# Side-chain substitutions in a minibinder against 3-mercaptopyruvate sulfurtransferase

Target sequence: MSPLKSTSWLSENIGKVKILDATWHMPNSNRNALKEFQEKHIEGSIFFDLDKNSNQKISLPHMLPELQDWEKIVSKLGINNNDHIIIYDNSDVLSASRCWFTFLYFGHDTSLVSVLDGGLKKWKLENRMLTKEKRVLKEANYKATVKNNLVVNLNQIEKNIKDKDFCLIDARGENRFKGLVDEPRKNLKKGNIKGSKNLPFSKIINSENNTFKKKEELEKVFLNHDINLNEKLAFSCGSGITACVLGLASTIINDKLPVIYDGSWAEYGLK

Starting binder, 72 residues: SDDEIFKIARSVIVEYLKEEFKDLLKEDLKDFDDATEEEKRKRRIKMGKKLMKKFNLKTVEDLKEILLSAYV

Computed backbone of the complex, before any changes:
Amino acid sequence: MSPLKSTSWLSENIGKVKILDATWHMPNSNRNALKEFQEKHIEGSIFFDLDKNSNQKISLPHMLPELQDWEKIVSKLGINNNDHIIIYDNSDVLSASRCWFTFLYFGHDTSLVSVLDGGLKKWKLENRMLTKEKRVLKEANYKATVKNNLVVNLNQIEKNIKDKDFCLIDARGENRFKGLVDEPRKNLKKGNIKGSKNLPFSKIINSENNTFKKKEELEKVFLNHDINLNEKLAFSCGSGITACVLGLASTIINDKLPVIYDGSWAEYGLK
Amino acid sequence: SDDEIFKIARSVIVEYLKEEFKDLLKEDLKDFDDATEEEKRKRRIKMGKKLMKKFNLKTVEDLKEILLSAYV
């Protein structure tokens, strides 16, 4: 399994892969992801709208879409089942990992989907080519299957508090985890899920270029946050986006697909 | 550094700061839109520093977490 590809690798393989810009910006930011994509992107890139491509039938934020909706979304992006997909972002929350996880959840070949290590930040720091040219898309006929074992639901989270079948790791910042600040979504309580561990997602990233830390360093970071790497792990955050950053990091460590609590605090913390 | 604090504070819309941190930032946000660009920069740095002090944040990355990953 190869969850990451370097900027060097992508620059040499642009014509051989499908490239997704999965940039997502916080509602409180001054940034517009689609406008940024339209002004400049990696050659051949297709915009992946994380909000529109989430479940539109559920009030919880950023929930995984239904199987048939995902098949339509991916088909309209011009992506086939045998395509090699490289996903990047220019997001403060490293949203490419959520897109990567979503493809895994819906059964894309694990050897055919990767995140660009360092994303657009590293690409720009290296002065690599960017364009505003639009790609003409040819609709495909994508088929998906659901890997239910990659997601835990609220009932499993509640059962796990007592049974401790897995170690739940929260990617939110420490102040949110400890309940020291209000949630920006006003229908949510402060705090965390009983028994969970906190590993803020920024701790596994090299901030200078947005690359993931190497395996040995990641192992030290997990250990320093009281995480037993021999346990089954599951990841949460506020809405399931940054949980996927930790999920990708865990895949670097153990070569296993991540398990995500998709509802995250947006579900569990409902008043 | 002040430049790093400024960049983080600038990336957040003023209405969000008014709603979430009203009592802490009230004076810094008063007539903000009428201020010069130089004064806006100074106030953004000051607001970032107030948030870091209020929440005992040790690094600029902690400030970024509070402001730029709050919905996820």
């Amino acid at each position: 399994m190869s969850p990451l590809k370097s900027t060097s690798w992508l620059s040499e393989n642009i014509g051989k892969v499908k490239i997704l810009d999965a940039t997502w910006h916080m509602p409180n930011s001054n940034r517009n992801a689609l406008k940024e994509f339209q002004e400049k992107h990696i050659e051949g890139s297709i915009f992946f709208d994380l909000d529109k491509n989430s479940n539109q039938k559920i009030s919880l934020p950023h929930m995984l879409p239904e199987l048939q909706d995902w098949e339509k979304i991916v088909s309209k992006l011009g992506i086939n089942n045998n395509d090699h997909i490289i996903i990047y972002d220019n997001s403060d929350v490293l949203s490419a990992s959520r897109c990567w996880f979503t493809f895994l959840y819906f059964g894309h070949d694990t050897s055919l989907v990767s995140v660009l290590d360092g994303g657009l930040k590293k690409w720009k720091l290296e002065n690599r080519m960017l364009t505003k040219e639009k790609r003409v898309l040819k609709e495909a006929n994508y088929k998906a299957t659901v890997k239910n074992n990659l997601v835990v639901n609220l009932n499993q989270i509640e059962k796990n508090i007592k049974d401790k079948d897995f170690c739940l790791i929260d990617a939110r910042g420490e102040n949110r985890f400890k309940g020291l600040v209000d949630e920006p979504r006003k229908n949510l309580k402060k705090g965390n899920i009983k028994g969970s561990k906190n590993l803020p997602f920024s701790k596994i990233i090299n901030s200078e270029n947005n690359t993931f830390k190497k395996k040995e360093e990641l192992e030290k970071v997990f250990l320093n946050h009281d995480i037993n790497l021999n346990e089954k792990l599951a990841f949460s955050c506020g809405s399931g986006i940054t949980a996927c950053v930790l999920g990708l990091a865990s895949t670097i460590i153990n070569d296993k697909l991540p398990v995500i609590y998709d509802g995250s605090w947006a579900e569990y913390g409902l008043k | 550094s002040d430049d790093e604090i400024f960049k983080i504070a600038r990336s957040v819309i003023v209405e969000y700061l008014k709603e979430e941190f009203k009592d802490l930032l009230k004076e810094d946000l008063k007539d903000f839109d009428d201020a010069t660009e130089e004064e806006k920069r100074k106030r953004r740095i000051k607001m970032g520093k107030k948030l870091m002090k209020k929440f005992n944040l040790k690094t600029v990355e902690d400030l970024k977490e509070i402001l730029l990953s709050a919905y996820v």

The site on 3-mercaptopyruvate sulfurtransferase consists largely of loops, including Trp24–Arg31, Asp92–Val93, Val181–Arg185 and Cys237–Ser239, bordered by helical residues such as Asn175, Arg176, Phe201 and Ser202. All structures and changes in binding described here come from computation rather than measurement. Each variant is compared with the template, the best design up to that point. Substitutions always refer to the binder.

## 1. p.Ser11Gln + p.Glu20Tyr + p.Phe55Tyr + p.Ile66Glu

Predicted engagement of the target intensifies greatly. In helix 2, Tyr20 trades a salt bridge with target Lys186 for packing and a hydrogen bond at target Pro184, whose ring suits an aromatic neighbour. Tyr55 still rests on target Val181 and adds a backbone-mediated hydrogen bond with target Asn175. Glu66 also hydrogen-bonds to that amide residue, which isoleucine only packed against. Gln11 preserves the main-chain bond to target Asn30.

Elsewhere, binder Glu19, Glu61 and Glu65 gain contacts with target Lys186, Ser207 and Ser202, respectively. No single substitution can be credited, and all four enter the template.

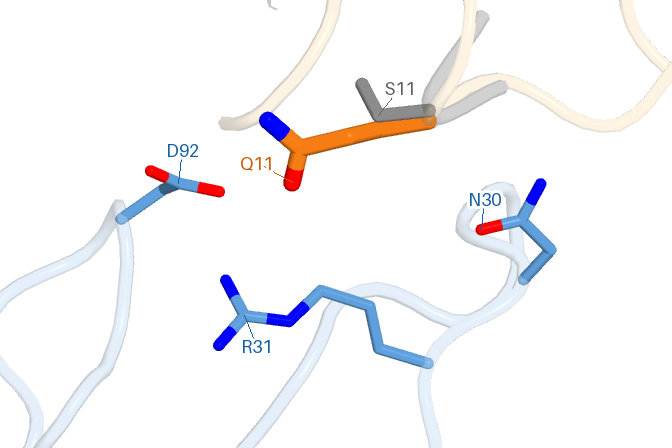
p.Ser11Gln, with the old side chain gray, the new one orange, and target Asn30, Arg31 and Asp92 blue. In every panel, a dashed line is a polar contact in that particular model; only those that persist from model to model count as bonds in the text.

## 2. p.Gln11Leu + p.Val12Thr + p.Glu19Asp + p.Glu65Arg

These substitutions leave a much weaker predicted binder, with no reliable placement on the target. Shortening Glu19 may strain its salt bridge with target Lys186. Arg65 brings length and opposite charge where glutamate bonded to target Ser202 and lay against Gly173 and Phe201. Positions 11 and 12 offered only a main-chain bond and a glancing contact. The template stands.

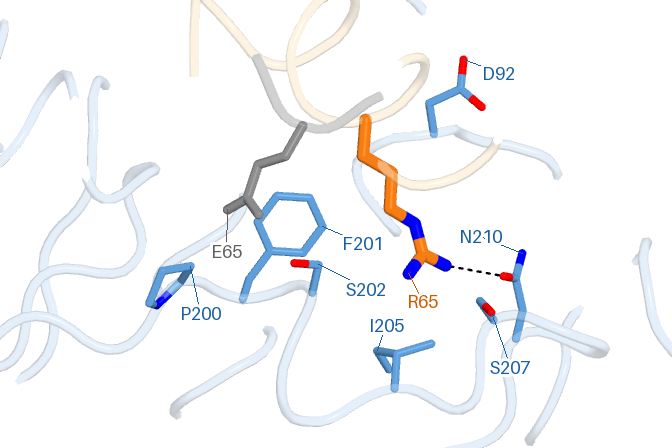
p.Glu65Arg near target Phe201, Ser202 and Ser207.

## 3. p.Gln11Met + p.Leu67Ile

With this pair in place, modelled binding is far weaker than for the template, and the pose is uncertain. Binder Gln11 and Leu67 made backbone hydrogen bonds with target Asn30 and Asn28, so the contacts do not explain the loss. Isoleucine's β-branch could disturb helix 4. Neither change is kept.

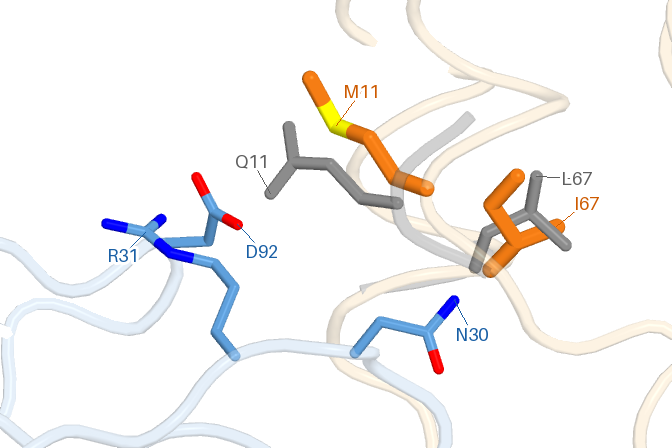
p.Gln11Met + p.Leu67Ile, with target Asn30, Arg31 and Asp92.

## 4. p.Lys64Asp + p.Glu65Asn

Predicted binding deteriorates sharply, and no dependable complex emerges. Lys64 formed a salt bridge with target Asp92, so aspartate probably turns attraction into repulsion. The shorter Asn65 may also miss target Ser202. The pair is discarded.

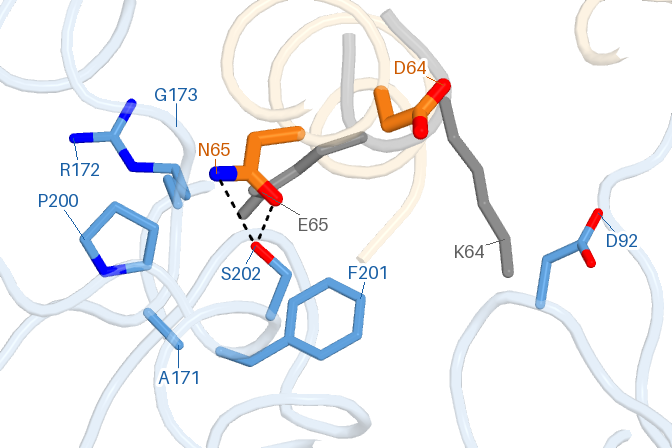
p.Lys64Asp + p.Glu65Asn near target Asp92, Gly173, Phe201 and Ser202.

## 5. p.Tyr20Phe + p.Tyr55Glu + p.Glu65Asp + p.Leu68Trp

This variant is expected to bind far less strongly than the template, and its position is unresolved. Phe20 lacks the hydroxyl available to bond with the backbone of target Pro184, while Glu55 sets a charge by hydrophobic target Val181. Asp65 has less reach toward target Ser202, and Trp68 may crowd the spot where leucine met target Asp92. None is retained.

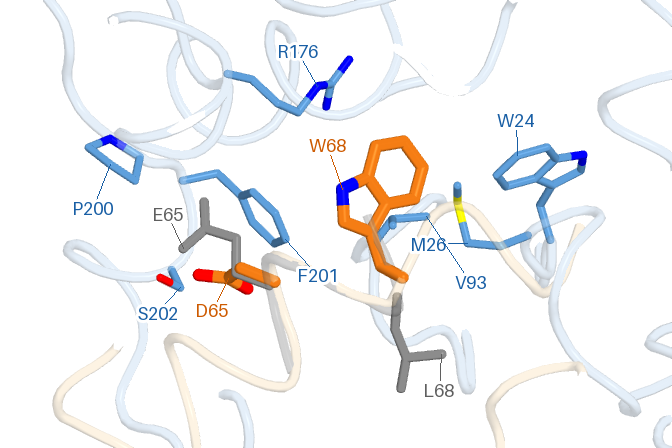
p.Glu65Asp + p.Leu68Trp laid onto the template's pose, near target Trp24, Val93, Phe201 and Ser202.

## 6. p.Gln11Asn + p.Ser69Asn

Computed engagement wanes markedly, leaving no trustworthy pose. Ser69, in the binder's terminal loop, packed against target Phe201 and made a backbone hydrogen bond with Arg176. A larger side chain may not fit there, although Asn11, at the main-chain link to target Asn30, could also contribute. The template is unchanged.

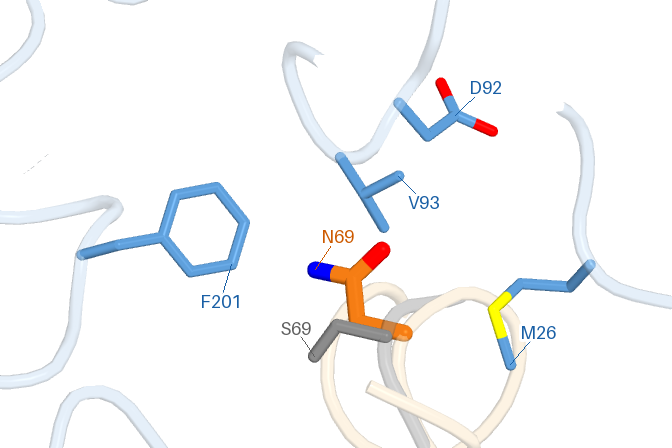
p.Ser69Asn among target Met26, Asp92, Val93 and Phe201.

## 7. p.Tyr55Phe + p.Asp62Gly + p.Lys64Glu + p.Tyr71His

The combination yields a far poorer predicted binder that cannot be placed with confidence. Gly62 and Glu64 remove the charges that paired with target Lys203 and Asp92, and glycine may loosen helix 4. His71 offers a smaller ring where tyrosine spanned target Met26, Pro27, Asn28, Pro184 and Arg185. Phe55 restores the starting residue by target Val181. The set is dropped.

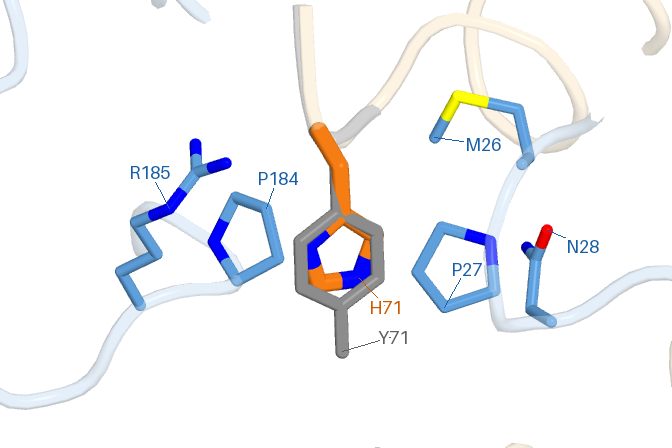
p.Tyr71His with target Met26, Pro27, Asn28, Pro184 and Arg185.

## 8. p.Ile13Gln + p.Tyr16His + p.Lys64His + p.Tyr71Gln

With these changes, predicted binding falls well below the template's, and the arrangement is indeterminate. Binder Ile13, Tyr16 and Tyr71 all packed on target Asn28, and their more polar replacements may cover that loop poorly. His64, mostly uncharged at neutral pH, is an unlikely salt-bridge partner for target Asp92. Nothing carries forward.

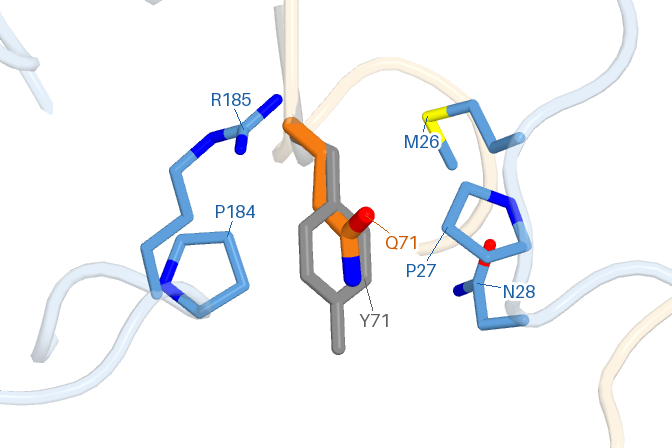
p.Tyr71Gln with target Met26, Pro27, Asn28, Pro184 and Arg185.

## 9. p.Ala9Val + p.Glu19Trp + p.Glu61Leu + p.Glu65Thr

Modelled binding improves. Trp19 gives up the salt bridge with target Lys186 but packs on both that residue and Pro184, suggesting that a broad ring can compensate for the charge. The hydrogen bond from binder Tyr20 moves from the backbone of target Pro184 to that of Asp182, where it also packs.

Leu61 leaves target Ser207 to rest on Ser202. Thr65 keeps the hydrogen bond to target Ser202 while shedding glutamate's packing, and position 9 still makes no steady contact. The four pass together into the template.

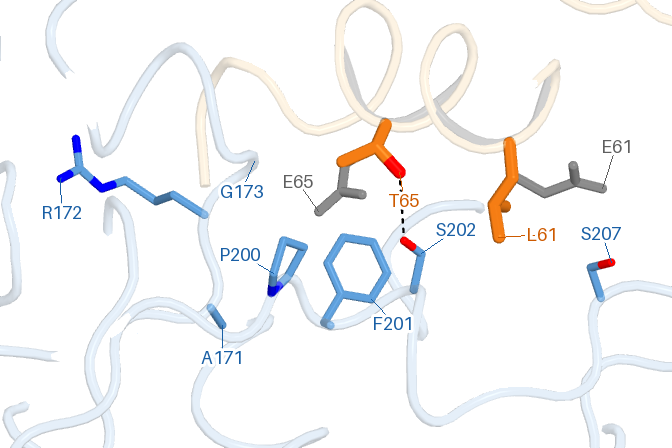
p.Glu61Leu + p.Glu65Thr near target Gly173, Phe201, Ser202 and Ser207.

## 10. p.Ile13Val + p.Leu61Lys + p.Ala70Arg + p.Tyr71Phe

The prediction is for much weaker binding than the template's, without a credible pose. Ala70 lay on target Pro184 and bonded through backbone to Arg176, so arginine may be both too large and repelled. Lys61 adds charge by target Ser202, Val13 trims the packing on target Asn28–Asn30, and Phe71 loses a hydroxyl. The template remains.

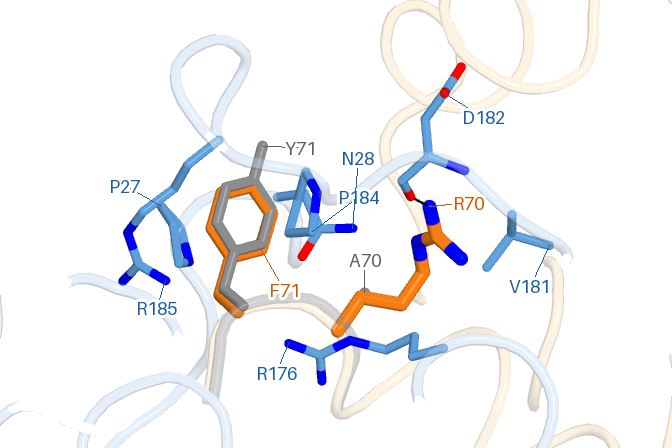
p.Ala70Arg + p.Tyr71Phe near target Pro27, Arg176, Pro184 and Arg185.

## 11. p.Ile13His + p.Tyr16Leu + p.Ser69Lys + p.Tyr71Val

Predicted engagement drops steeply, and the binder finds no well-defined position. His13, Leu16 and Val71 reshape the surface around target Asn28, with valine probably too short to span the loops as tyrosine did. Lys69 introduces bulk and positive charge near target Phe201 and Arg176. The variant is set aside.

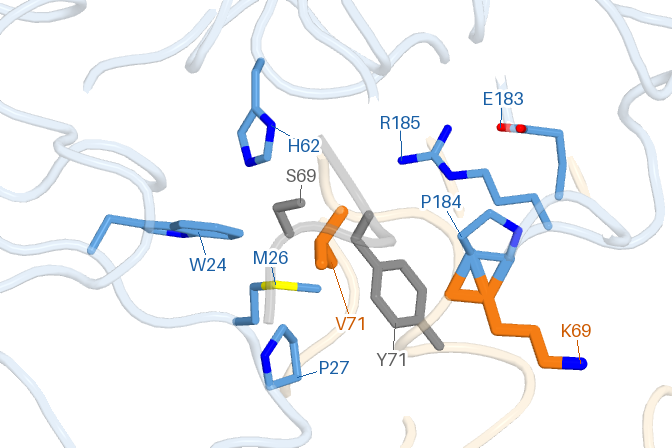
p.Ser69Lys + p.Tyr71Val near target Trp24, Met26, Pro184 and Arg185.

## 12. p.Arg10Ala + p.Ile13Val + p.Lys64Arg + p.Tyr71Trp

These substitutions leave a weaker predicted binder. Ala10 and Val13 preserve their predecessors' contacts along target Asn28–Asn30. Arg64 maintains the salt bridge with target Asp92 but no longer packs on it, and Trp71 keeps tyrosine's partners except target Asn28. Conserved charge and aromatic character may hold the pose while fitting less closely. The template is retained.

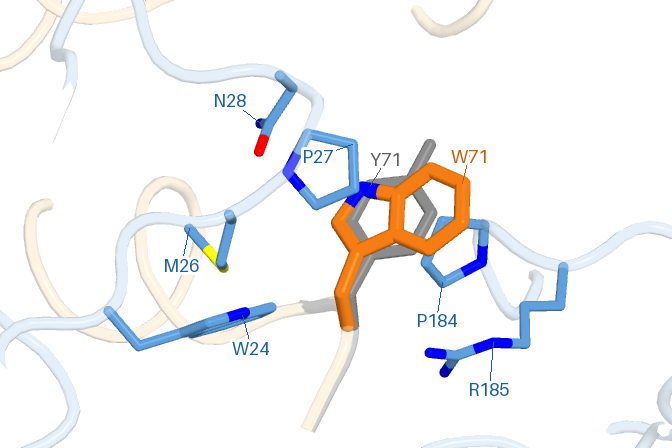
p.Tyr71Trp with target Met26, Pro27, Asn28, Pro184 and Arg185.

## 13. p.Arg44Phe + p.Leu61Ile

With this pair in place, computed binding is stronger than for the template. Ile61 packs on target Ser207 instead of Ser202. Binder Tyr16 gains packing on target Pro184, while binder Thr65 loses its bond to target Ser202. Position 44, in helix 3, has no steady target contact before or after, so any contribution is presumably indirect. The contacts do not clearly explain the gain, and both substitutions join the template.

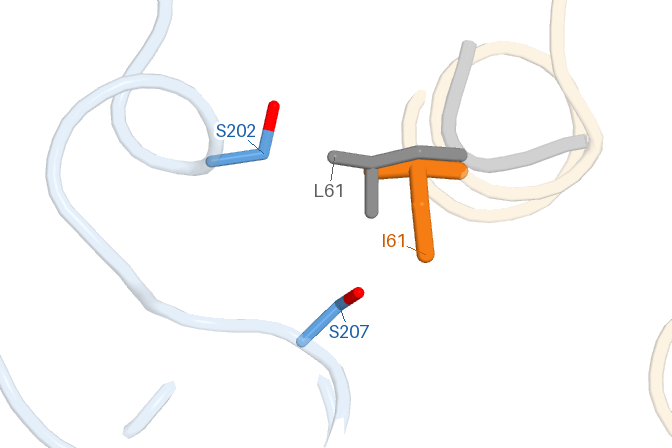
p.Leu61Ile with target Ser202 and Ser207.

## 14. p.Gln11Ser + p.Asp28Glu + p.Glu66Ile + p.Ala70Pro

Predicted binding deteriorates greatly. Ser11 loses the main-chain bond to target Asn30, and Ile66 only grazes target Asn175, where glutamate formed a hydrogen bond. Binder Tyr55 likewise trades its bond with that residue for packing, and binder Tyr16 leaves target Pro184. Pro70 keeps alanine's contacts and adds target Met26, while binder position 28 still makes no steady contact. The lost hydrogen bonds are a plausible cause. The set is not adopted.

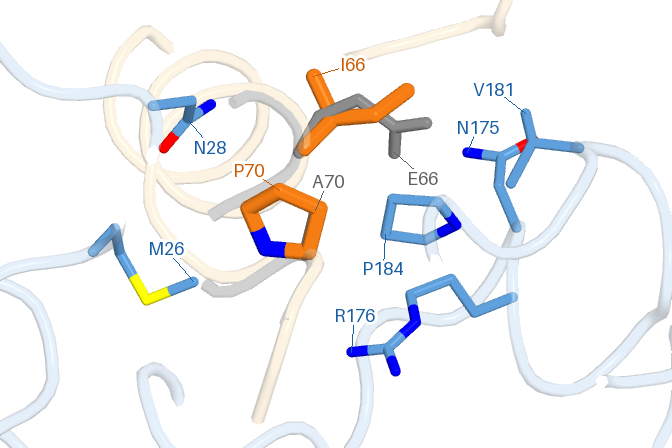
p.Glu66Ile + p.Ala70Pro near target Met26, Asn175, Arg176 and Pro184.

## 15. p.Tyr55Trp + p.Ser69Phe + p.Ala70Asp + p.Tyr71Phe

In the model, this variant binds far less strongly than the template, with an uncertain pose. Phe69 may overfill serine's place against target Phe201, and Asp70 puts charge where alanine met target Pro184. Trp55 enlarges the ring at target Val181, while Phe71 removes a hydroxyl. The template stays.

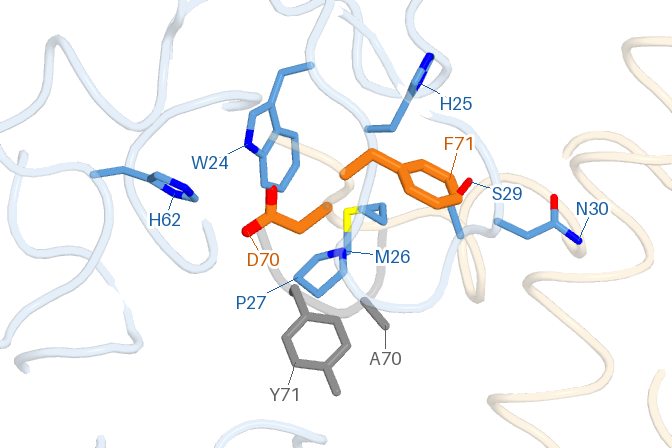
p.Ala70Asp + p.Tyr71Phe laid onto the template's pose, near target Trp24, Met26 and Pro27.

## 16. p.Lys64Tyr + p.Ser69Trp

Predicted engagement declines severely, and no reliable pose is found. Tyr64 cannot replace lysine's salt bridge with target Asp92, and Trp69 probably crowds target Phe201. Neither substitution is kept.

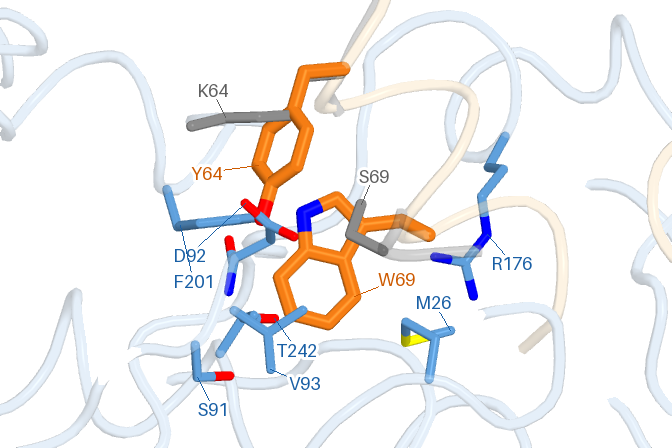
p.Lys64Tyr + p.Ser69Trp laid onto the template's pose, near target Asp92, Val93, Arg176 and Phe201.

## The resulting binder and what the site favors

The best design is variant 13, which accumulates the substitutions of variants 1, 9 and 13. It is predicted to bind far better than the starting binder, through a confidently modelled interface.

Final sequence: SDDEIFKIVRQVIVEYLKWYFKDLLKEDLKDFDDATEEEKRKRFIKMGKKLMKKYNLKTVIDLKTELLSAYV

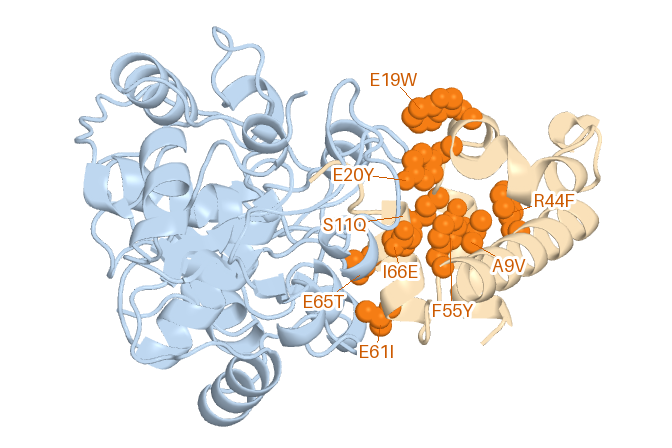
The final complex, with the target pale blue, the binder pale orange, and side chains that differ from the start as orange spheres.

Because substitutions always came in groups, preferences at individual positions are inferences. The predictions favor a terminal loop with small residues at binder positions 69 and 70, by target Phe201, Arg176 and Pro184, followed by Tyr71 spanning target Met26–Asn28 and Pro184–Arg185. Binder Val72, never varied, sits among target Trp24, Met26, Val93 and Ile241 and bonds to the backbone of Gly238.

Around this core, they favor binder Lys64 opposite target Asp92, and Tyr55 and Glu66 hydrogen-bonding with target Asn175. Aromatic side chains at binder positions 16, 19 and 20 cover target Pro184, and Ile61 supplies an aliphatic contact at target Ser207. Binder Arg10, Gln11, Ile13 and Leu67 hold target Asn28–Asn30, largely through backbone hydrogen bonds.

The predictions argue against enlarging positions 69 and 70, replacing Tyr71, or removing the positive charge at 64. Even position 11, which bonds through its main chain, deserves caution, since every variant that replaces Gln11 is predicted to bind far more weakly.